The target is UPF0235 protein KBB96_19060 from Verrucomicrobiae, possibly a single domain of it.

Target sequence: MKLVVLAVPNASRSEISGWEDDPRAGRVLRVRIAAPPVEGKANAALRDFLAKSLGLSKAAVVLEKGDGSRVKTFRIPDGTALP

Starting antibody Fv, numbered sequentially along each of its heavy (H:) and light (L:) chains: VH: QVQLQESGPGLVKPSETLSLTCTVSGGSIKADILYWGWIRQPPGKGLEWIGSIRYGGSPTYNPSLKSRVTISVDTSKNQFSLKMNSMTAADTAVYYCARLDDDGWGANSDRSILLFDYWGQGTLVTVSS VL: QSALTQPPSVSGAPGQRVAISCTGSSANSGGGYDIHWYQQLPRTAPKLLIYGNSDRASGVPDRFSGSQSGTSASLVITGLQPEDEADYFCQSSDSKTYYSVFGTGTKVTVL

Predicted starting complex, target first:
Amino acid sequence: MKLVVLAVPNASRSEISGWEDDPRAGRVLRVRIAAPPVEGKANAALRDFLAKSLGLSKAAVVLEKGDGSRVKTFRIPDGTALP
Amino acid sequence: QVQLQESGPGLVKPSETLSLTCTVSGGSIKADILYWGWIRQPPGKGLEWIGSIRYGGSPTYNPSLKSRVTISVDTSKNQFSLKMNSMTAADTAVYYCARLDDDGWGANSDRSILLFDYWGQGTLVTVSS
Amino acid sequence: QSALTQPPSVSGAPGQRVAISCTGSSANSGGGYDIHWYQQLPRTAPKLLIYGNSDRASGVPDRFSGSQSGTSASLVITGLQPEDEADYFCQSSDSKTYYSVFGTGTKVTVL
Repeated sequence: MKLVVLAVPNASRSEISGWEDDPRAGRVLRVRIAAPPVEGKANAALRDFLAKSLGLSKAAVVLEKGDGSRVKTFRIPDGTALP
Repeated sequence: QVQLQESGPGLVKPSETLSLTCTVSGGSIKADILYWGWIRQPPGKGLEWIGSIRYGGSPTYNPSLKSRVTISVDTSKNQFSLKMNSMTAADTAVYYCARLDDDGWGANSDRSILLFDYWGQGTLVTVSS
Repeated sequence: QSALTQPPSVSGAPGQRVAISCTGSSANSGGGYDIHWYQQLPRTAPKLLIYGNSDRASGVPDRFSGSQSGTSASLVITGLQPEDEADYFCQSSDSKTYYSVFGTGTKVTVL
């Protein structure tokens, strides 16, 4: 299944803020990340935080789209409980 | 849903100061990495960016307008505003407020990817005696 | 010098394809800026149409597509519909100054 995330970098702590409607991507999960939005480390930090938050292995959370954008599309296992 | 609404006078006399306010609802002006901007469009013409401001930061202005423009934020009212001095007939335009989002991430984090994702409806300001 | 030049107008019959160019100055020549596109229907505010050169905003039909190559970007409308009659603006920002610049605008007329 796909999970569309709106990532917010440079947060004081990583957290899932909730669902919202975004003009770019429609229905998105807003996720704040305590990391600067630089290089591959920001994407890895986001993927790792999502895996932990959703109770998934890191390998089960795959970034499919949005490598250079704050709008991210992840592939996750079907039936994953979402917040 | 984030909404932006311009308010202020529709008529300004030549040489006077335009004062506009944008009220943000459905979201906080104190939101992380967002910018708040003003754009104008003279009748039948294109869009001209006036300036933008981030909560807690200094404003950035179009160099052609910088000498007569001030943009500020009032967090207690969830508003931002535009003042433009020395108005002339050439300043007659529809004025929009808008939210800017910096979409830079990863390899693009050192590139400016500011885009205007929410717009107000616009307010016509006519400069006439 | 950041300037984004568009043709003043393009036209097509319903069902046809139209293309709008957005040609930048030196700021776009290295591919260092993303180009965003806005649709402005008559007497309305602009609305985000395409972001990051090629990604469609929410609710935008797949007949709208964007691309960027070198110093130029393009918006293509296939299967042109009467409701596509509007002004279209490209936009980018400067990475050092955070200045934003809009393209000169293109009026699309549906014949």

All structures and binding effects here are computational predictions, with no experimental measurement behind them.

## Design 1: H:D102Y

The predicted verdict on H:D102Y is neutral. In CDR-H3, H:D102 only grazes target R70, while the tyrosine hydrogen-bonds to that arginine through its backbone. The ring finds no partner of its own, which may be why the added bulk makes little difference. The starting design remains the incumbent.

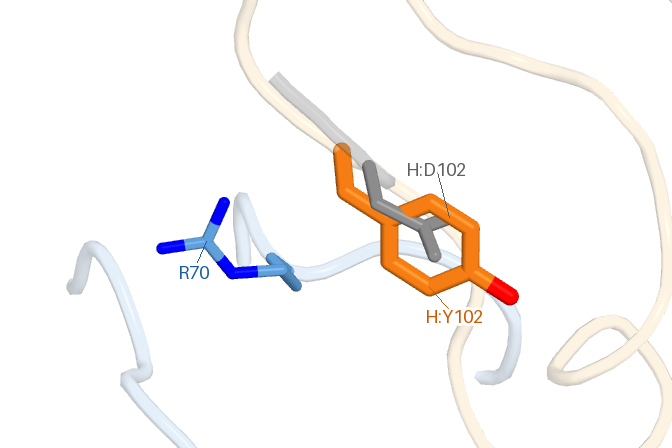
H:D102Y beside target R70, with the old side chain in gray, the new one in orange and target residues in blue. Only one of the repeated predictions is pictured each time, with dashes for its possible hydrogen bonds; the discussion ignores those that don't recur across predictions.

## Design 2: H:N108F

For H:N108F, predicted affinity declines from the incumbent. H:N108, in CDR-H3, rests against target G68 and hydrogen-bonds to its backbone. Phenylalanine has no polar group to continue that bond, a plausible cost, although the variant cannot be placed reliably on the target. The mutation is dropped.

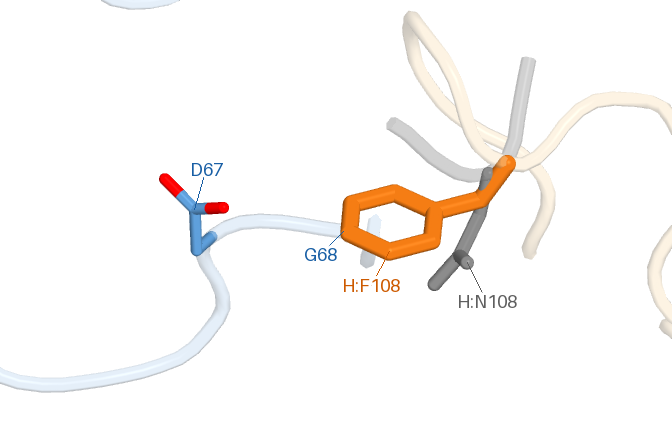
H:N108F with target D67 and G68.

## Design 3: H:G106V

Following H:G106V, modelled binding is reduced. H:G106 forms a main-chain hydrogen bond with target P37. Valine branches close to the backbone and may restrict this part of CDR-H3, but its position is too uncertain to confirm that. Glycine stays.

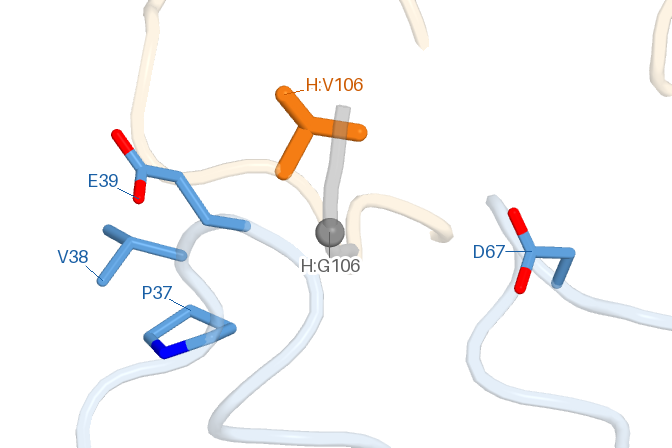
H:G106V laid onto the earlier design's pose, near target P37, V38, E39 and D67.

## Design 4: H:I33L + H:N108Y

H:I33L + H:N108Y is judged a predicted loss. H:I33, in CDR-H1, lies against target R70, and H:N108 bonds to the backbone of target G68. The variant has no dependable binding geometry. A second aromatic at H:108 echoes design 2, but the leucine's share is unknown, and neither mutation is kept.

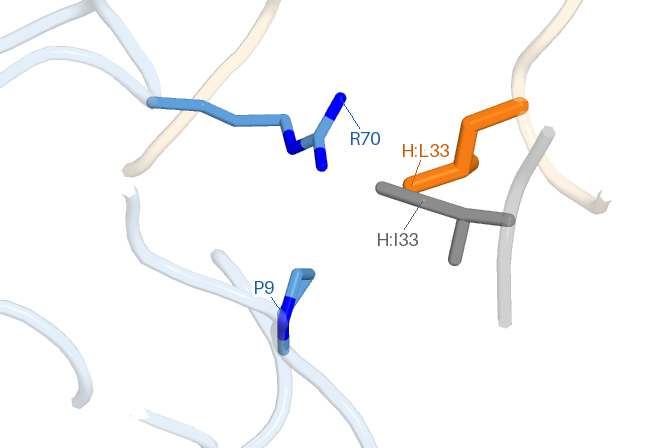
H:I33L with target P9 and R70.

## Design 5: H:D101R

Computed affinity with H:D101R falls below the incumbent's. H:D101, in CDR-H3, forms salt bridges with target R24 and R70. Reversing its charge would put a third arginine beside those two, so repulsion is a likely cause, though no reliable complex emerges. The aspartate is retained.

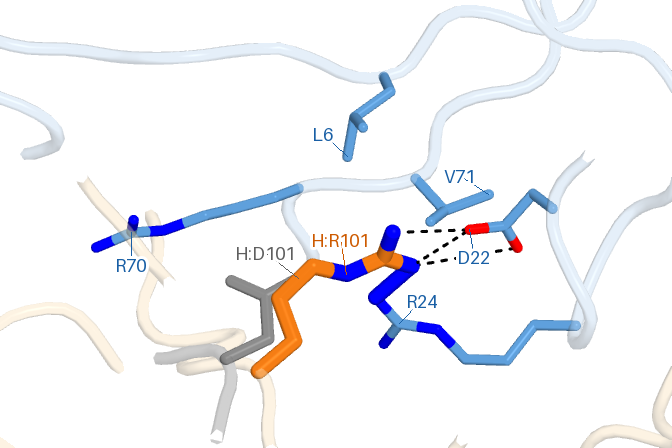
H:D101R among target L6, D22, R24, R70 and V71.

## Design 6: H:G106F + L:S58F

Following H:G106F + L:S58F, predicted binding is enhanced. H:F106 gives up the glycine's hydrogen bond to target P37 and instead lies across target V38, E39, D67 and G68, while H:A107 takes over the main-chain bond to P37. Nearby, H:W105 loses touch with target P37 and reaches target V8 and L46.

In CDR-L2, L:F58 preserves the serine's main-chain bonds to target P23 and R24 and adds contact with target A25 and G26. Both rings cover more surface, which could explain the gain, but their contributions cannot be separated. The pair becomes part of the incumbent.

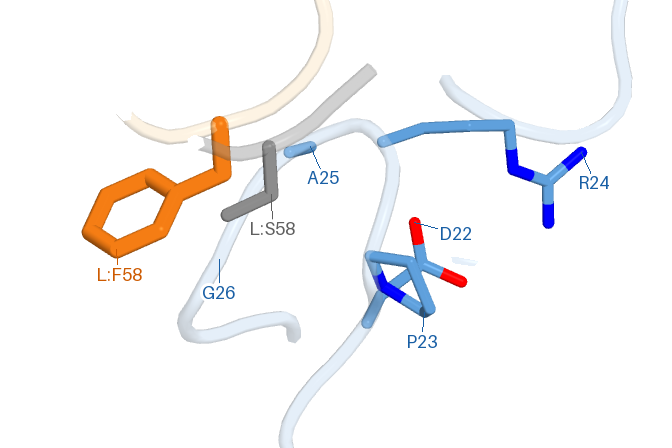
L:S58F beside target D22, P23, R24, A25 and G26.

## Design 7: H:W105N

The computed verdict on H:W105N is a loss. H:W105, in CDR-H3, nestles among target A7, V8, P9, A42, N43, L46, G68, S69 and K72, with a hydrogen bond to N43 and a main-chain bond to G68. Asparagine can form hydrogen bonds but is probably too small and polar to fill this pocket. Its placement is uncertain, and tryptophan stays.

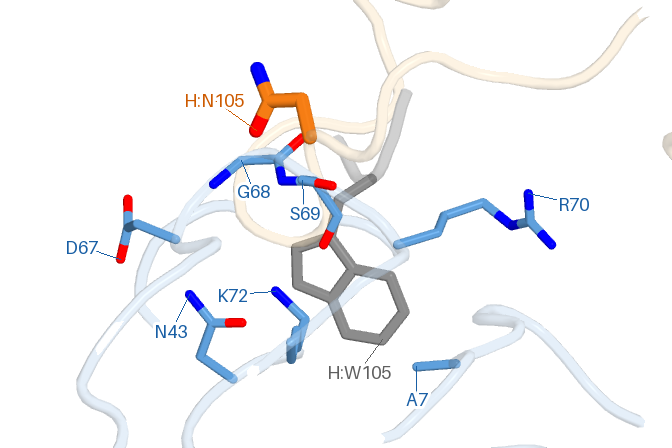
H:W105N laid onto the earlier design's pose, with target A7, N43, G68, S69 and K72.

## Design 8: L:Y51W + L:A57E

For L:Y51W + L:A57E, predicted affinity declines sharply. Framework residue L:Y51 leans on target R24, while L:A57 in CDR-L2 only brushes target P23 and R24. Without a trustworthy model of the complex, this design alone cannot show whether the larger ring or the new charge is responsible. The incumbent stands.

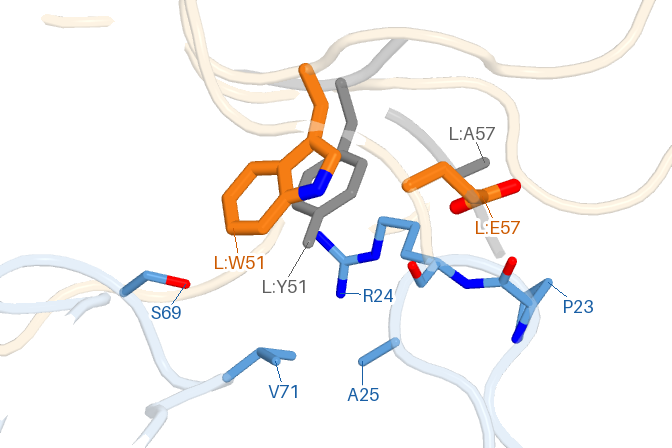
L:Y51W + L:A57E near target P23, R24, A25, S69 and V71.

## Design 9: H:R99P + H:D102E

Following H:R99P + H:D102E, modelled binding is greatly reduced. H:R99 has only marginal contact with target P23, and the backbone of H:D102 now bonds to target R70 in the incumbent. Proline at the base of CDR-H3 could distort the loop, but the variant's geometry is unresolved and the glutamate may also contribute. Both are discarded.

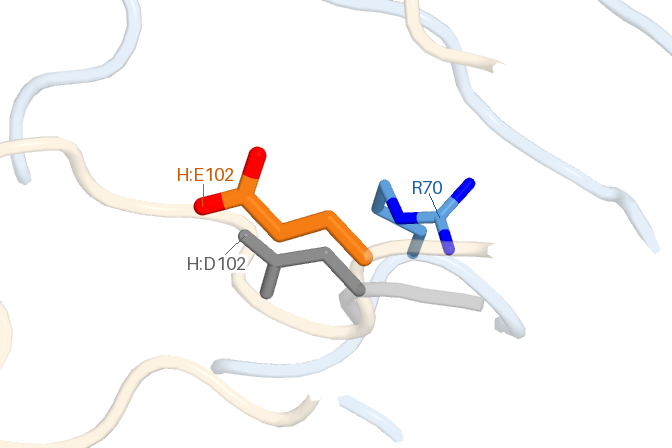
H:D102E beside target R70.

## Design 10: L:Y51W

L:Y51W alone is judged a large predicted gain. Tryptophan keeps the tyrosine's contact with target R24 and extends to target V71. A broad indole suits both the flat end of an arginine and a nonpolar valine, and probably bridges them better. The mutation joins the incumbent. Since design 8 differs only by L:A57E, that glutamate is implicated in the earlier loss, at least alongside L:W51.

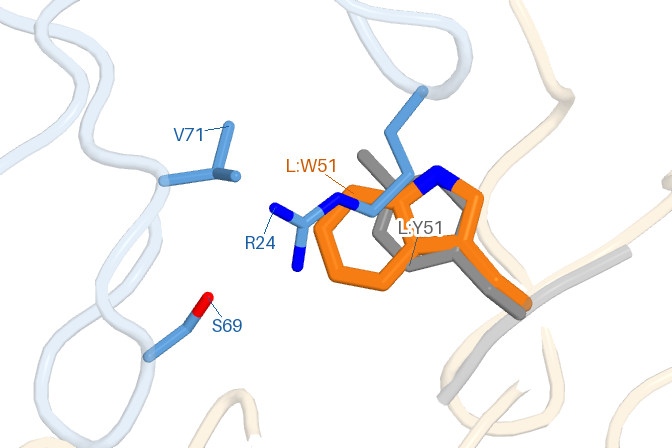
L:Y51W with target R24, S69 and V71.

## Design 11: H:W105Y

Predicted affinity with H:W105Y drops below the incumbent's. Tyrosine touches only target P9, P37 and R70, losing most of the tryptophan's pocket and its hydrogen bonds to target N43 and G68. The adjacent H:F106 also lets go of target V38, E39 and D67. An aromatic ring alone appears insufficient, so tryptophan is retained.

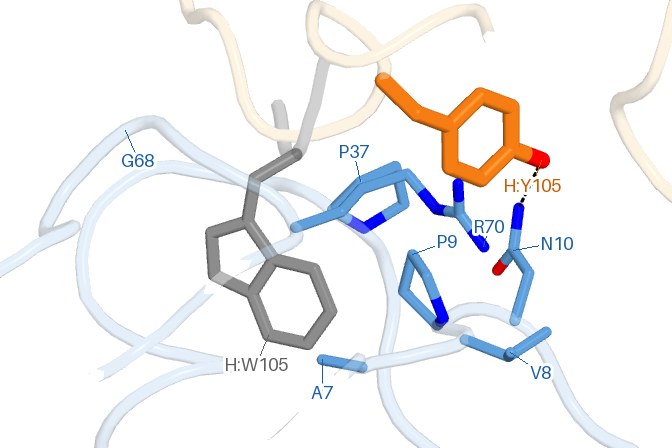
H:W105Y near target A7, V8, P9, P37, G68 and R70.

## Design 12: H:D117S

Following H:D117S, computed binding is enhanced. Both side chains rest on target P23, near the end of CDR-H3, and the contact changes lie elsewhere. H:D32 recovers the starting design's salt bridge with target R32, the backbone of H:G104 bonds to target R70, and H:D101 loses its salt bridge to R70.

Removing a negative charge may help, since H:D117 sits near target D22 in the starting model, but the local contacts do not establish a cause. The serine is carried forward.

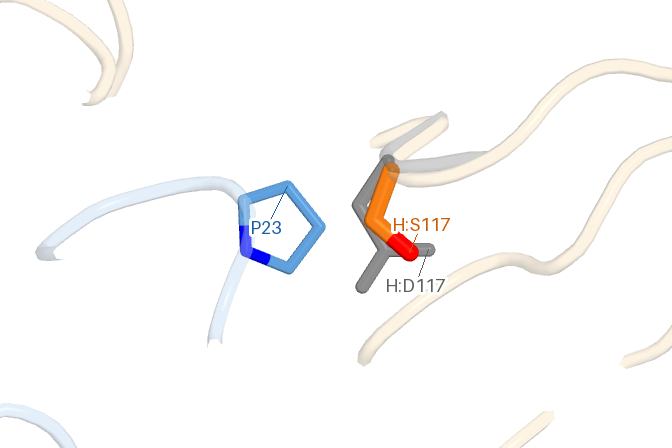
H:D117S against target P23.

## Design 13: H:D102E

The predicted verdict on H:D102E alone is a loss. Glutamate keeps both the charge and the backbone hydrogen bond to target R70, and H:W105 gains contact with that arginine, so the contacts do not explain the decline. This mutation may account for part of the loss in design 9, although the incumbent has since changed. Aspartate stays.

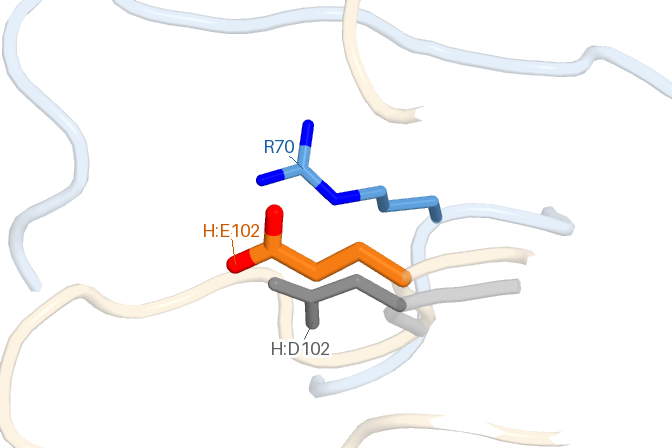
H:D102E with target R70.

## Design 14: H:D103T + H:W105V

For H:D103T + H:W105V, modelled affinity falls far below the incumbent's. H:D103 forms a salt bridge with target R24 and hydrogen bonds with target S69 and the backbone of R70, whereas threonine merely rests on R24. H:V105 leaves the pocket almost entirely, just grazing target G68.

H:F106 shifts toward target A7, P9 and A42, apparently without compensating, and H:G104 loses its bond to target R70. Either mutation could be costly, and neither is adopted.

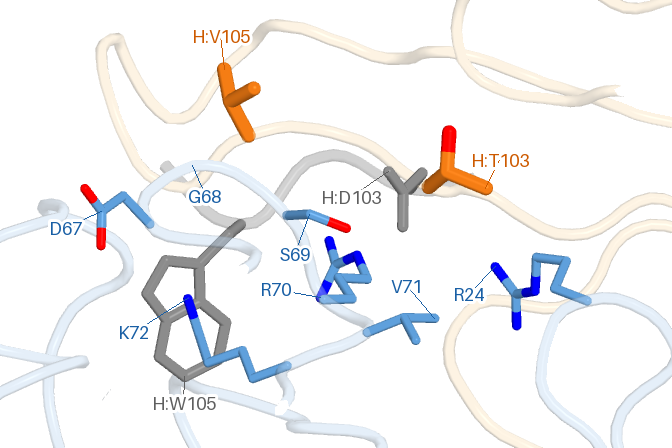
H:D103T + H:W105V with target R24, G68, S69, R70 and K72.

## Design 15: H:W105N

Following H:W105N on the current incumbent, predicted binding is greatly reduced. This time the asparagine can be placed, and it makes only glancing contact with target P37 and G68. H:F106 leaves target V38 for A7 and P9, while H:D103 and H:G104 lose backbone bonds to target R70. The tryptophan thus seems to position the surrounding loop as well as fill the pocket, and it is kept.

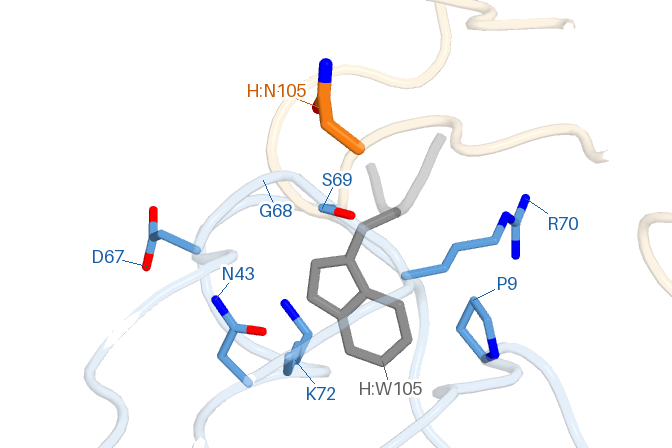
H:W105N near target P9, N43, G68, S69, R70 and K72.

## Design 16: H:W105I + H:L115Y

H:W105I + H:L115Y is judged a large predicted loss. The pair replaces the pocket tryptophan and a CDR-H3 leucine that lies against target R24, and yields no reliable complex. Isoleucine is hydrophobic but lacks the indole's breadth and hydrogen-bond donor, in keeping with the other losses at H:105. The tyrosine's own effect is unknown, and both are set aside.

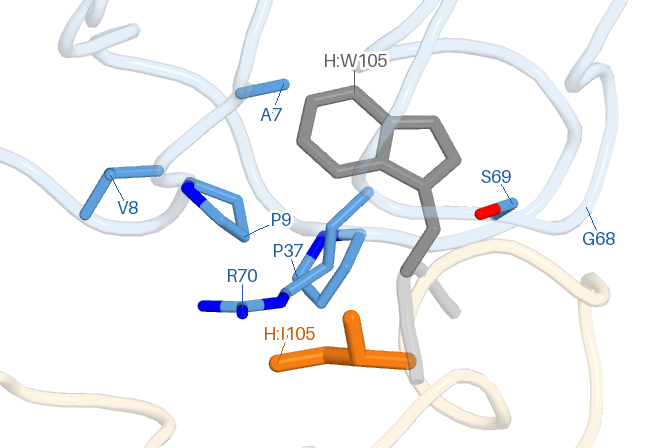
H:W105I with target A7, V8, P9, P37, G68 and S69.

## Design 17: H:D102G

Computed affinity with H:D102G declines from the incumbent. The backbone hydrogen bond to target R70 disappears, leaving faint contact with target R24 and R70. Glycine may loosen the loop. Charge alone cannot explain this position, since tyrosine is tolerated in the starting design and glutamate later fares worse than aspartate. The incumbent is unchanged.

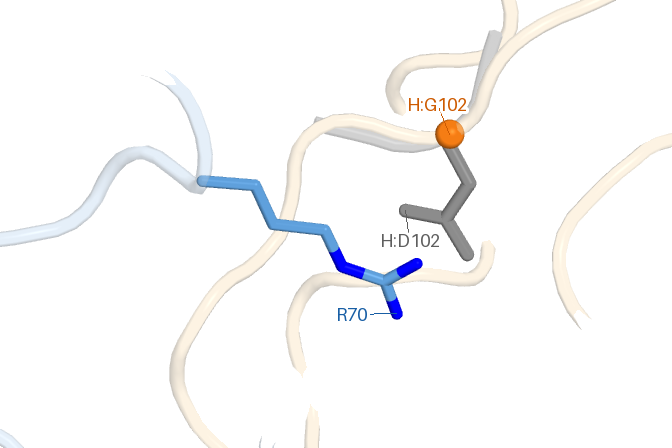
H:D102G beside target R70.

## Design 18: H:D101W

Following H:D101W, predicted binding is greatly reduced. Tryptophan contacts target L6, R24 and R70 but forfeits the salt bridge to R24, and H:S117 loses contact with target P23. Together with H:D101R, this suggests that a compact acid suits the site despite the nearby target D22. The aspartate remains.

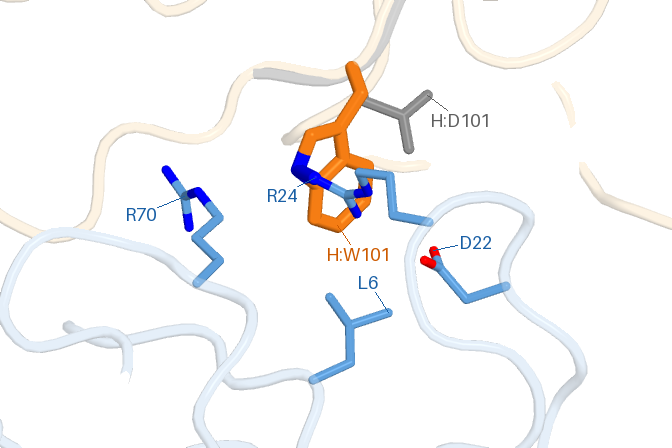
H:D101W among target L6, D22, R24 and R70.

## The final design and the target's preferences

The best design overall is design 12, carrying H:G106F + H:D117S + L:Y51W + L:S58F. It is predicted to bind far better than the starting antibody, with a confidently modelled interface.

Final sequence: VH: QVQLQESGPGLVKPSETLSLTCTVSGGSIKADILYWGWIRQPPGKGLEWIGSIRYGGSPTYNPSLKSRVTISVDTSKNQFSLKMNSMTAADTAVYYCARLDDDGWFANSDRSILLFSYWGQGTLVTVSS VL: QSALTQPPSVSGAPGQRVAISCTGSSANSGGGYDIHWYQQLPRTAPKLLIWGNSDRAFGVPDRFSGSQSGTSASLVITGLQPEDEADYFCQSSDSKTYYSVFGTGTKVTVL

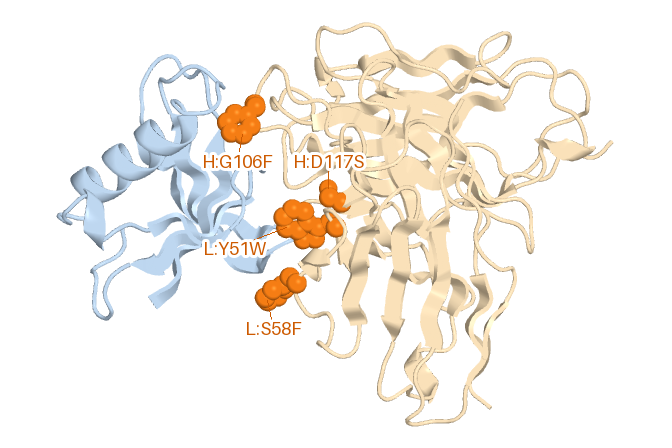
The whole final complex, with the target in pale blue, the binder in pale orange and side chains that differ from the start as orange spheres.

The predictions favor tryptophan at H:105, filling the pocket around target A7, P9, A42 and N43. Every smaller replacement tried, alone or in a pair, fares worse. They also favor aspartate at H:101 against target R24. H:D103 bonds to target R24, S69 and R70 and looks worth preserving, although it is never changed alone. Salt bridges from H:D32 to target R32 and from L:D55 to target K65 add untested support.

Around this core, the models favor aromatic rings that extend contact: tryptophan at L:51 across target R24 and V71, and phenylalanines at H:106 and L:58, supported only as a pair. Serine is preferred to aspartate at H:117, beside target P23.

Added bulk is not a general remedy. The predictions argue against arginine or tryptophan at H:101, valine at H:106, aromatics at H:108, glutamate or glycine at H:102, and glutamate at L:57 alongside L:W51. They favor larger side chains where these reach more of the target while leaving the tryptophan anchor and the polar contacts with target R24 and R70 largely intact.